Nanobody mutations against a Streptosporangiales PIN domain protein

Target, a PIN domain-containing protein from Streptosporangiales: MARARSKLSAGTIVLDSEGLSRWCAADQRVTAIMREAQSNDFRVVVSAVTPIEAFDARVKSDRLRWHLPRLRVEPVTEEVSLRALELLRASGLHGHKYAIDAIVAATALHSVRPVIVLTSDEDDMRKLCGKAVRLVGV

Starting nanobody, numbered sequentially along the chain: QVQLQESGGGLVEAGGSLRLSCLGSGLTNSLPKTGWFRQAPGKEREFVASIARLIGYTNYADSVKGRFTISRDNAKNTVYLQMSSLKPEDTAVYYCAGWRGRDADVWGQGTQVTVSS

A model of the two together, with the target as the first chain:
Amino acid sequence: MARARSKLSAGTIVLDSEGLSRWCAADQRVTAIMREAQSNDFRVVVSAVTPIEAFDARVKSDRLRWHLPRLRVEPVTEEVSLRALELLRASGLHGHKYAIDAIVAATALHSVRPVIVLTSDEDDMRKLCGKAVRLVGV
Amino acid sequence: QVQLQESGGGLVEAGGSLRLSCLGSGLTNSLPKTGWFRQAPGKEREFVASIARLIGYTNYADSVKGRFTISRDNAKNTVYLQMSSLKPEDTAVYYCAGWRGRDADVWGQGTQVTVSS
């Protein structure tokens, strides 16, 4: 019997800015979710825009500095941008307000499945991602 | 202090379906992973399925993939095992189990599932 001898992740957990911010602030719930994901070999991913959006001068930068090397920062390529545009059109959401959410959704939809998205806005993220991902509110 | 209580076992014809439930009580939602094992007469207890509490990641034994589905309702602190396309070989006592660490260490009392041909 062929047994997969894989170093591949079991899936992907994607954080939006609130998910990342709460993880950096050692929020108890988010910390537990991240430990569970990592113990199950989930790859931790953020869009390249997410640290920028999550930045708050009042937050201790040591925590962000500690976490960044331990996660994958996905570039916002033309492919990701065009997918985000498609998602905005399909959902009827305006790019002016929802561009970052759409980029996060596109990043999640391009990630290795199963995909979990940690988000503060489950309703809008659901409209963007559809049924393809599991949403976990923060 | 966490306790697990199974329900939903019974007699079913081959090819049929059955849904098992596992209700958790005690320190609410404290188990990071919950799942099912089964033990047929004269055999060792074997893993069936598991689900992670927070992220919902699932695992299945090869023998049940495609036929059984595990799910969780966190509001009810309940884990379900939907069993379909049942075979006589699925006849066993089914135990709900919980993990606090690496090994399953919280156990229910079991519910009998009997699949007749």

All structures here were computed, and each verdict rests on a prediction about the interface, not on a measured affinity.

1. A52S/I55H, made in CDR2 of the starting design, greatly reduced predicted binding. Nanobody A52 had rested against target E36, while I55 had hydrogen-bonded to E36 through the backbone and laid its side chain against E36, A37, F42 and I116. The mutant could not be placed reliably on the target, so its contacts could not be read. A polar histidine ring may be a poor match for that largely hydrophobic patch, although the serine could also have contributed. The starting design was kept.

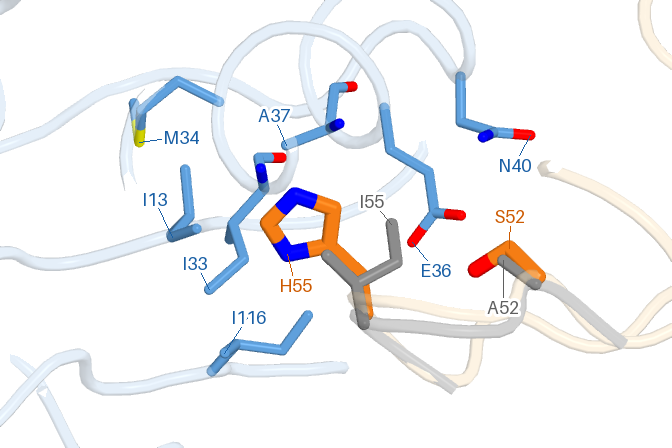
A52S/I55H laid onto the earlier pose near target E36, A37 and I116, with old side chains in gray, new ones in orange and target residues in blue. These views use one predicted model apiece and draw its polar contacts as dashes; the text counts only contacts that most of the models share.

2. With W99Y/R102K in CDR3, the nanobody was more likely to bind than the starting design, by the model. Both mutations were conservative, exchanging one aromatic residue for another and one positive charge for another. Neither position touched the target consistently before or after, and elsewhere nanobody I55 lost its side-chain contact with target E36, so the contacts did not explain the gain. This became the best design so far, and both mutations were carried forward.

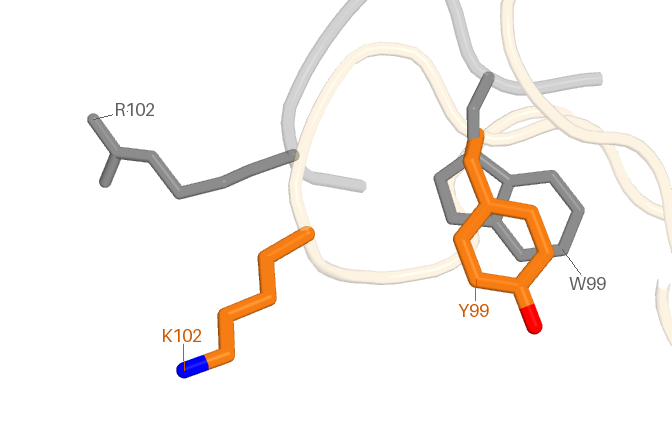
W99Y/R102K, with no target residue close enough to be drawn.

3. L54N/G56D in CDR2 was predicted to be strongly deleterious. Nanobody L54 had lain along a target helix, against A32, I33 and E36, with a backbone hydrogen bond to E36, and G56 had only grazed target R134. An aspartate near an arginine might suggest a salt bridge, but the model found no dependable binding position for this design. Asparagine offers the helix less hydrophobic surface than leucine, and replacing glycine restricts the shapes a loop can take. Either could have mattered, and neither mutation was kept.

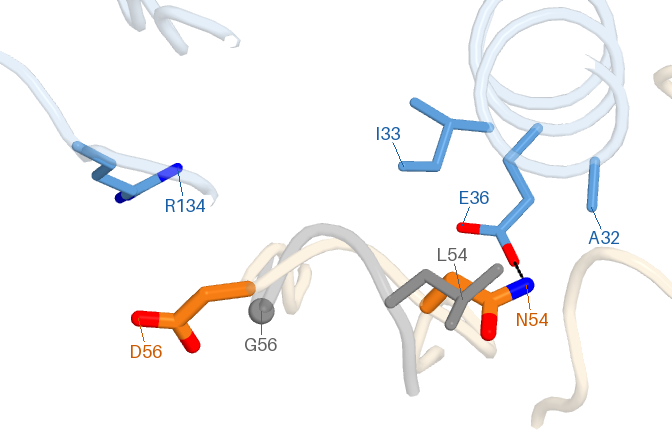
L54N/G56D, shown with target A32, I33, E36 and R134.

4. Predicted binding fell with R53S/I55M, again in CDR2. Nanobody R53 had formed a backbone hydrogen bond to target E36, whereas S53 hardly reached that residue. M55 kept the backbone bond to E36 and the contacts with A37, F42 and I116, and it added contacts with E36 and N40 and a backbone bond to R134. More contacts therefore did not make a better design. The lost bond at position 53 or the greater flexibility of methionine may have outweighed them, and design 2 remained the best so far.

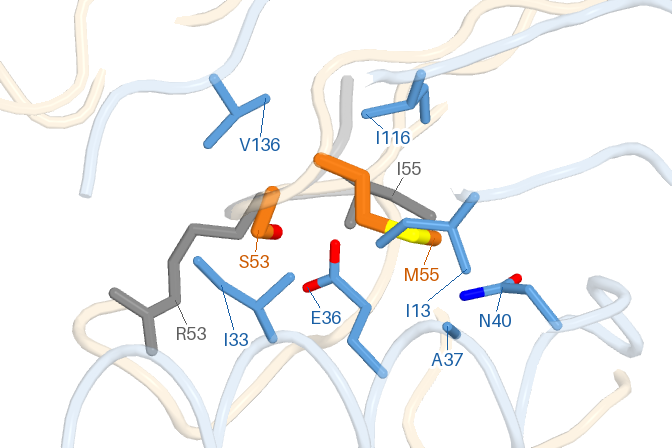
R53S/I55M, shown with target E36, A37, N40 and I116.

5. P32V/G101W, in CDR1 and CDR3, greatly improved predicted binding. Nanobody P32 had only brushed target E36, but V32 sat against both E36 and S39. G101 had made no lasting contact, while W101 lay across target R35, Q38 and S39. A broad indole ring can cover the carbon-rich stems of such polar side chains, which plausibly suited this face of the helix. The nanobody also shifted: its K33 gained a hydrogen bond to target N40, its R100 gained a backbone bond to R35, and its I55 regained E36 while losing A37 and F42. The gain could not be divided between the two mutations, and both passed into the new best design so far.

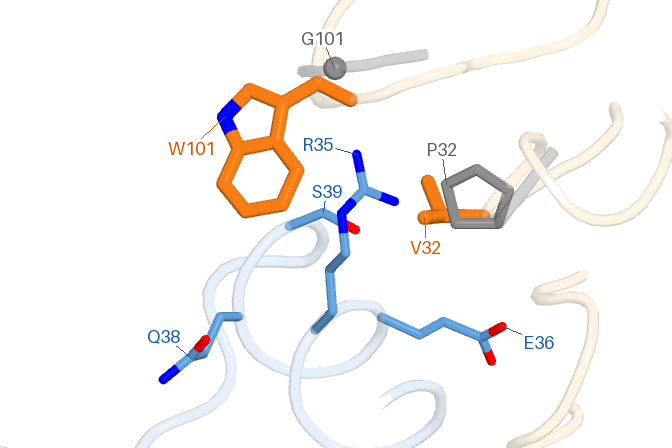
P32V/G101W, with the old nanobody laid onto the new pose beside target R35, E36, Q38 and S39.

6. K33N/A104P, in CDR1 and CDR3, was predicted to be beneficial relative to design 5. Nanobody N33 hydrogen-bonded to target N40, just as K33 had, and position 104 made no stable contact as either alanine or proline. The contacts at these positions thus gave no clear explanation. A short amide may hold the bond with less loss of freedom than a long lysine, and proline may have stiffened CDR3, but both ideas are inferences. This became the best design so far, with both mutations retained.

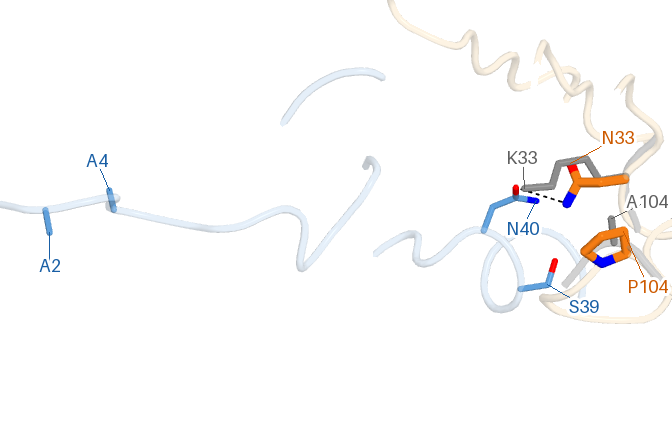
K33N/A104P, shown with target A2, A4, S39 and N40.

7. N33G/I55Q, in CDR1 and CDR2, left the nanobody much less likely to bind, by the model. In design 6, nanobody N33 bonded to target N40, and I55 was again touching A37 and F42 as well as E36 and I116, with backbone bonds to E36 and R134. The mutant had no trustworthy placement on the target. Glycine has no side chain to offer N40, and glutamine brings a polar amide to a hydrophobic patch, so two anchors may have been weakened at once. The pair was discarded.

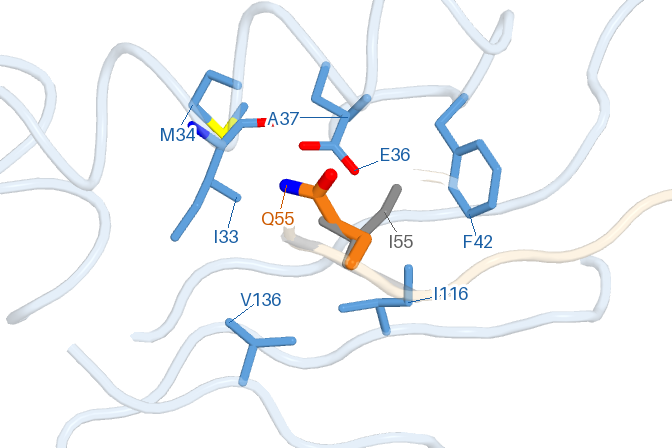
I55Q laid onto the earlier pose, near target E36, A37, F42 and I116.

8. A52Q/R100K, in CDR2 and CDR3, reduced predicted binding compared with design 6. Nanobody K100 preserved the backbone hydrogen bond that R100 had made to target R35. Q52 kept alanine's contact with E36 and also reached N40, but the nanobody shifted, so that its I55 picked up target I33 and its Y57 lost N40. The longer glutamine may have crowded a space that alanine fitted, although an effect of the lysine could not be excluded. Neither mutation was carried forward.

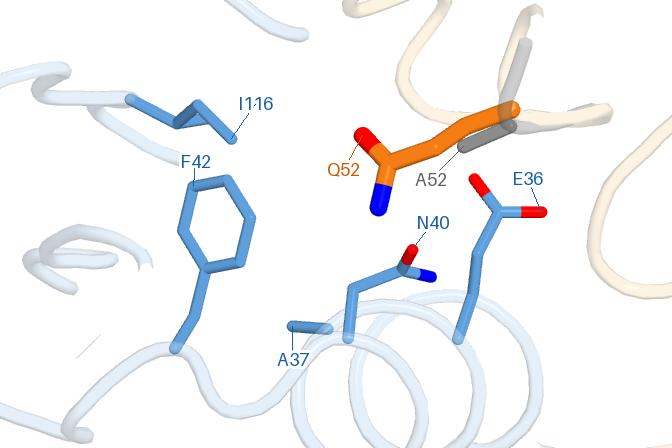
A52Q, shown with target E36, A37, N40 and F42.

9. The model rated N33K/W101D, in CDR1 and CDR3, as strongly deleterious. Nanobody K33 made only glancing contact with target N40, in place of the hydrogen bond from N33. D101 formed a hydrogen bond to S39 but gave up the tryptophan's broad contact with R35, Q38 and S39. In addition, nanobody R72 came close to target R134, bringing two positive charges together. One new polar bond apparently could not make up for these changes, and design 6 stayed the best so far.

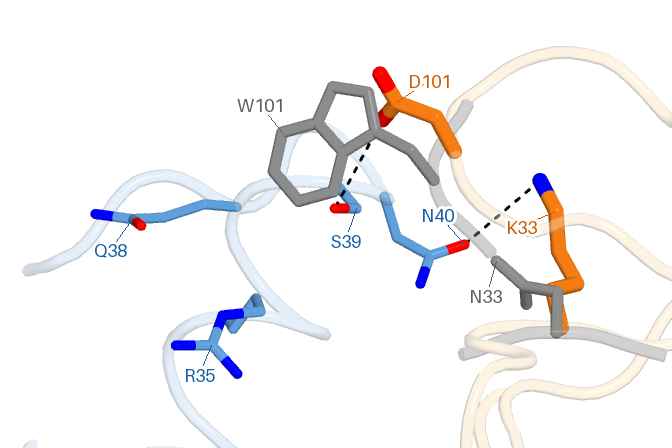
N33K/W101D, shown with target R35, Q38, S39 and N40.

10. Predicted binding dropped sharply with Y57A/W101L, in CDR2 and CDR3. Nanobody Y57 had spanned target N40 at the end of the helix and F42 and P114 in nearby loops, whereas A57 reached only F42. L101 made no persistent contact, the nanobody moved, and its R100 lost the backbone bond to target R35. Two aromatic rings were removed together, so their costs could not be separated. Still, neither leucine here nor aspartate in design 9 reproduced the tryptophan's contacts, suggesting that position 101 needed breadth as well as hydrophobicity. Both mutations were dropped.

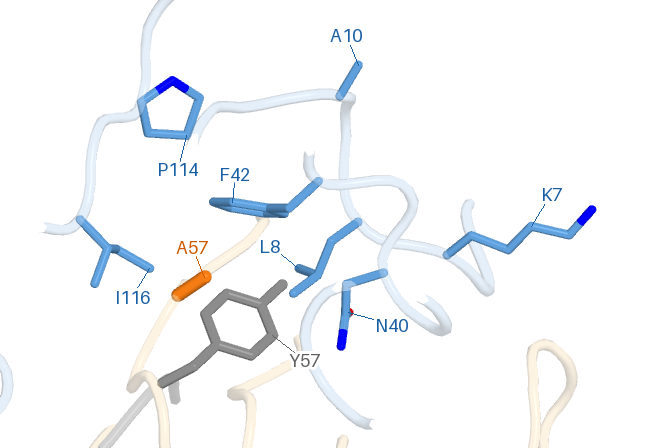
Y57A, shown with target N40, F42, P114 and I116.

11. I55V/K102S, in CDR2 and CDR3, made binding much less likely in the model. Nanobody V55 kept the backbone bonds to target E36 and R134, but its shorter side chain touched only I116 and V136, losing E36, A37 and F42. K102, which had made no consistent contact when first introduced, lay against S39 and formed a salt bridge with target D41 in design 6. S102 replaced these interactions with a hydrogen bond to the backbone of S39. The nanobody also shifted, and its Y57 lost N40. A less well filled hydrophobic patch and a missing charge pair were both plausible causes, and the design was set aside.

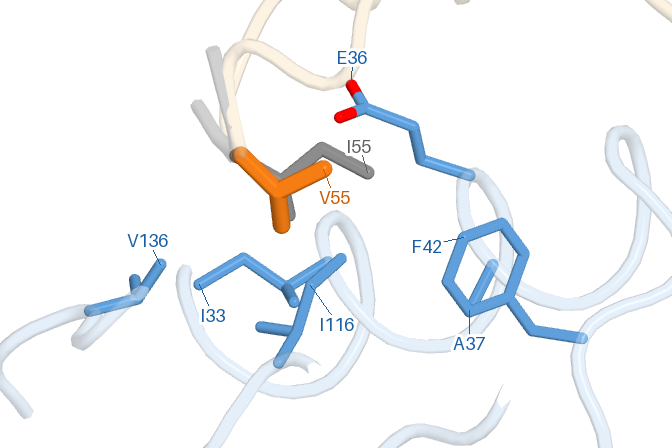
I55V, shown with target E36, A37, F42, I116 and V136.

12. N33K/A52S, in CDR1 and CDR2, was predicted to be deleterious. Nanobody K33 maintained the hydrogen bond to target N40, S52 stayed against E36 and added a hydrogen bond to it, and I55 gained a contact with target I33. These contacts did not explain the decline, though its direction agreed with the possible preference for asparagine at position 33 in design 6. Because S52 allowed a defined complex here, I55H became the likelier culprit in design 1, with the caveat that the backgrounds differed. The best design so far was unchanged.

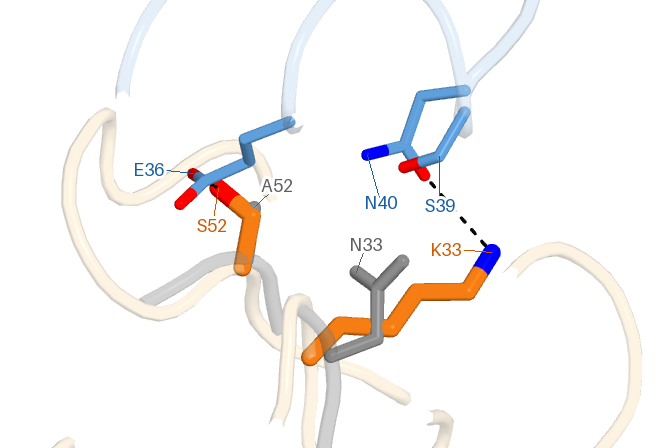
N33K/A52S, shown with target E36, S39 and N40.

13. L54N/Y57F in CDR2 lowered predicted binding. Nanobody F57 touched target N40, F42 and P114, as tyrosine had, so the ring seemed sufficient for those contacts. N54 kept I33, E36 and the backbone bond to E36 and added another hydrogen bond to E36, but it lost A32. Trading hydrophobic coverage for an exposed polar bond may have been unfavorable, since water competes for such bonds. That reading also fitted design 3, although L54N was never tested alone and the missing tyrosine hydroxyl might have mattered here. Neither mutation was adopted.

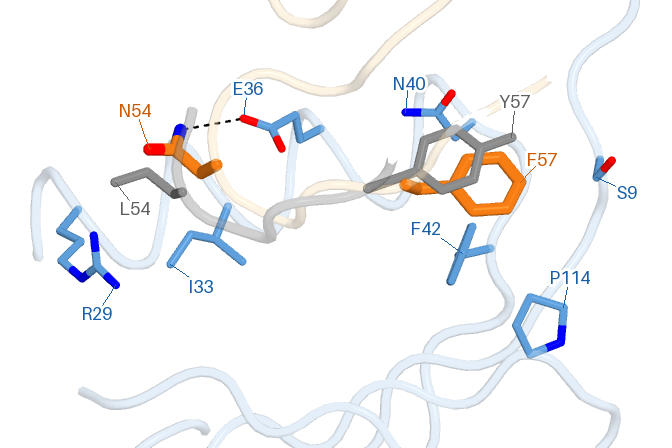
L54N/Y57F, shown with target I33, E36, N40, F42 and P114.

14. For I55Y/Y57F, also in CDR2, predicted binding was greatly reduced. Nanobody Y55 retained the backbone bonds to target E36 and R134, but its ring lay against R29 and I33, away from the patch that isoleucine had filled. The nanobody shifted, and F57 touched F42 and I116 instead of N40, F42 and P114. Since F57 had preserved its contacts in design 13, the bulky tyrosine at position 55 was the more probable cause of this rearrangement. Design 6 remained the best so far.

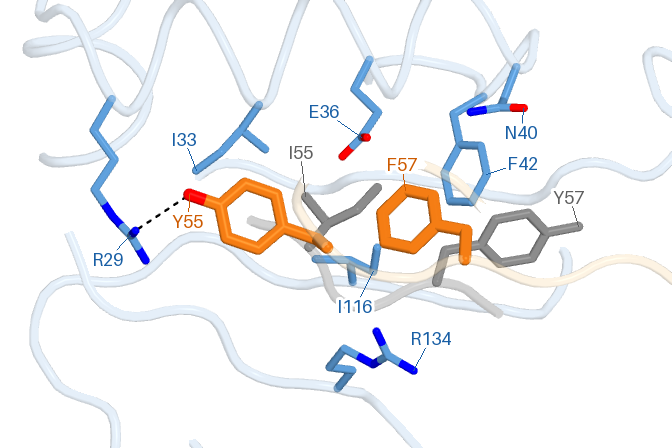
I55Y/Y57F, shown with target R29, I33, N40, F42 and I116.

15. V32N/I55N, in CDR1 and CDR2, was predicted to be highly deleterious. Nanobody V32 had nestled against target E36 and S39, and I55 against E36, A37, F42 and I116. With polar amides at both positions, the model could not settle on a convincing complex. The same had happened in the designs carrying histidine or glutamine at position 55, which suggested that polar side chains suited this site poorly, though each came with a second mutation. This pair was not kept.

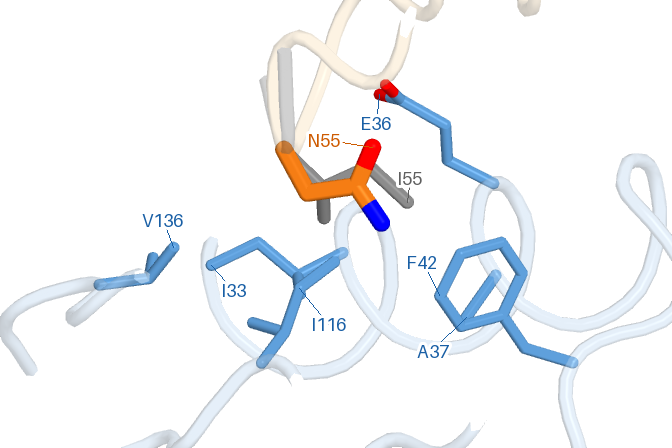
I55N laid onto the earlier pose, near target E36, A37, F42 and I116.

Design 6 was the best overall. It carried P32V/K33N/W99Y/G101W/R102K/A104P, had a confidently modelled interface, and was much more likely to bind than the starting design, by the model.

Final nanobody: QVQLQESGGGLVEAGGSLRLSCLGSGLTNSLVNTGWFRQAPGKEREFVASIARLIGYTNYADSVKGRFTISRDNAKNTVYLQMSSLKPEDTAVYYCAGYRWKDPDVWGQGTQVTVSS

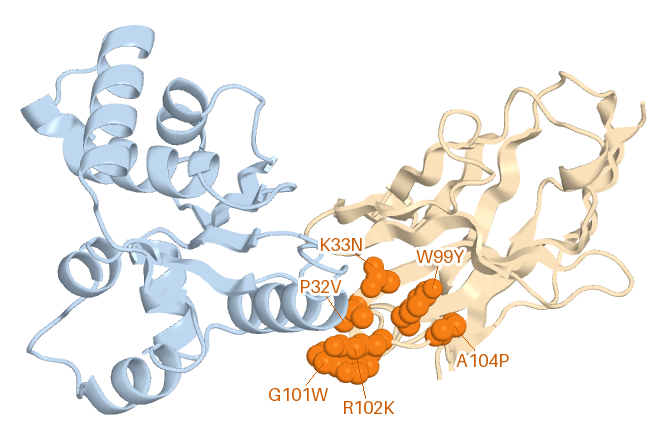
The whole final complex, with the target in pale blue, the nanobody in pale orange and the side chains that differ from the start as orange spheres.

The predictions favored a binder that covers the target helix from A32 to N40 and reaches the adjoining patch at F42 and I116. In the nanobody's CDR2, that meant a small A52 against target E36, a hydrophobic L54 along A32 and I33, isoleucine at position 55 against A37, F42 and I116, and an aromatic ring, preferably tyrosine, at position 57 across N40, F42 and P114. Backbone hydrogen bonds from positions 53 to 55 converged on target E36. In CDR1, the predictions favored a compact, nonpolar V32 against E36 and S39, with N33 bonding to N40. In CDR3, they favored a broad W101 over R35, Q38 and S39, flanked by R100 with its backbone bond to R35 and a positive K102 paired with D41. Y99 and P104 came with predicted gains but had no steady contact to explain them.

Because mutations came in pairs, these preferences for individual residues remain inferences. The predictions argued against polar, shorter or much bulkier replacements for I55, against shrinking the aromatic residues at positions 57 and 101, and against exchanging hydrophobic coverage or the D41 salt bridge for an extra hydrogen bond.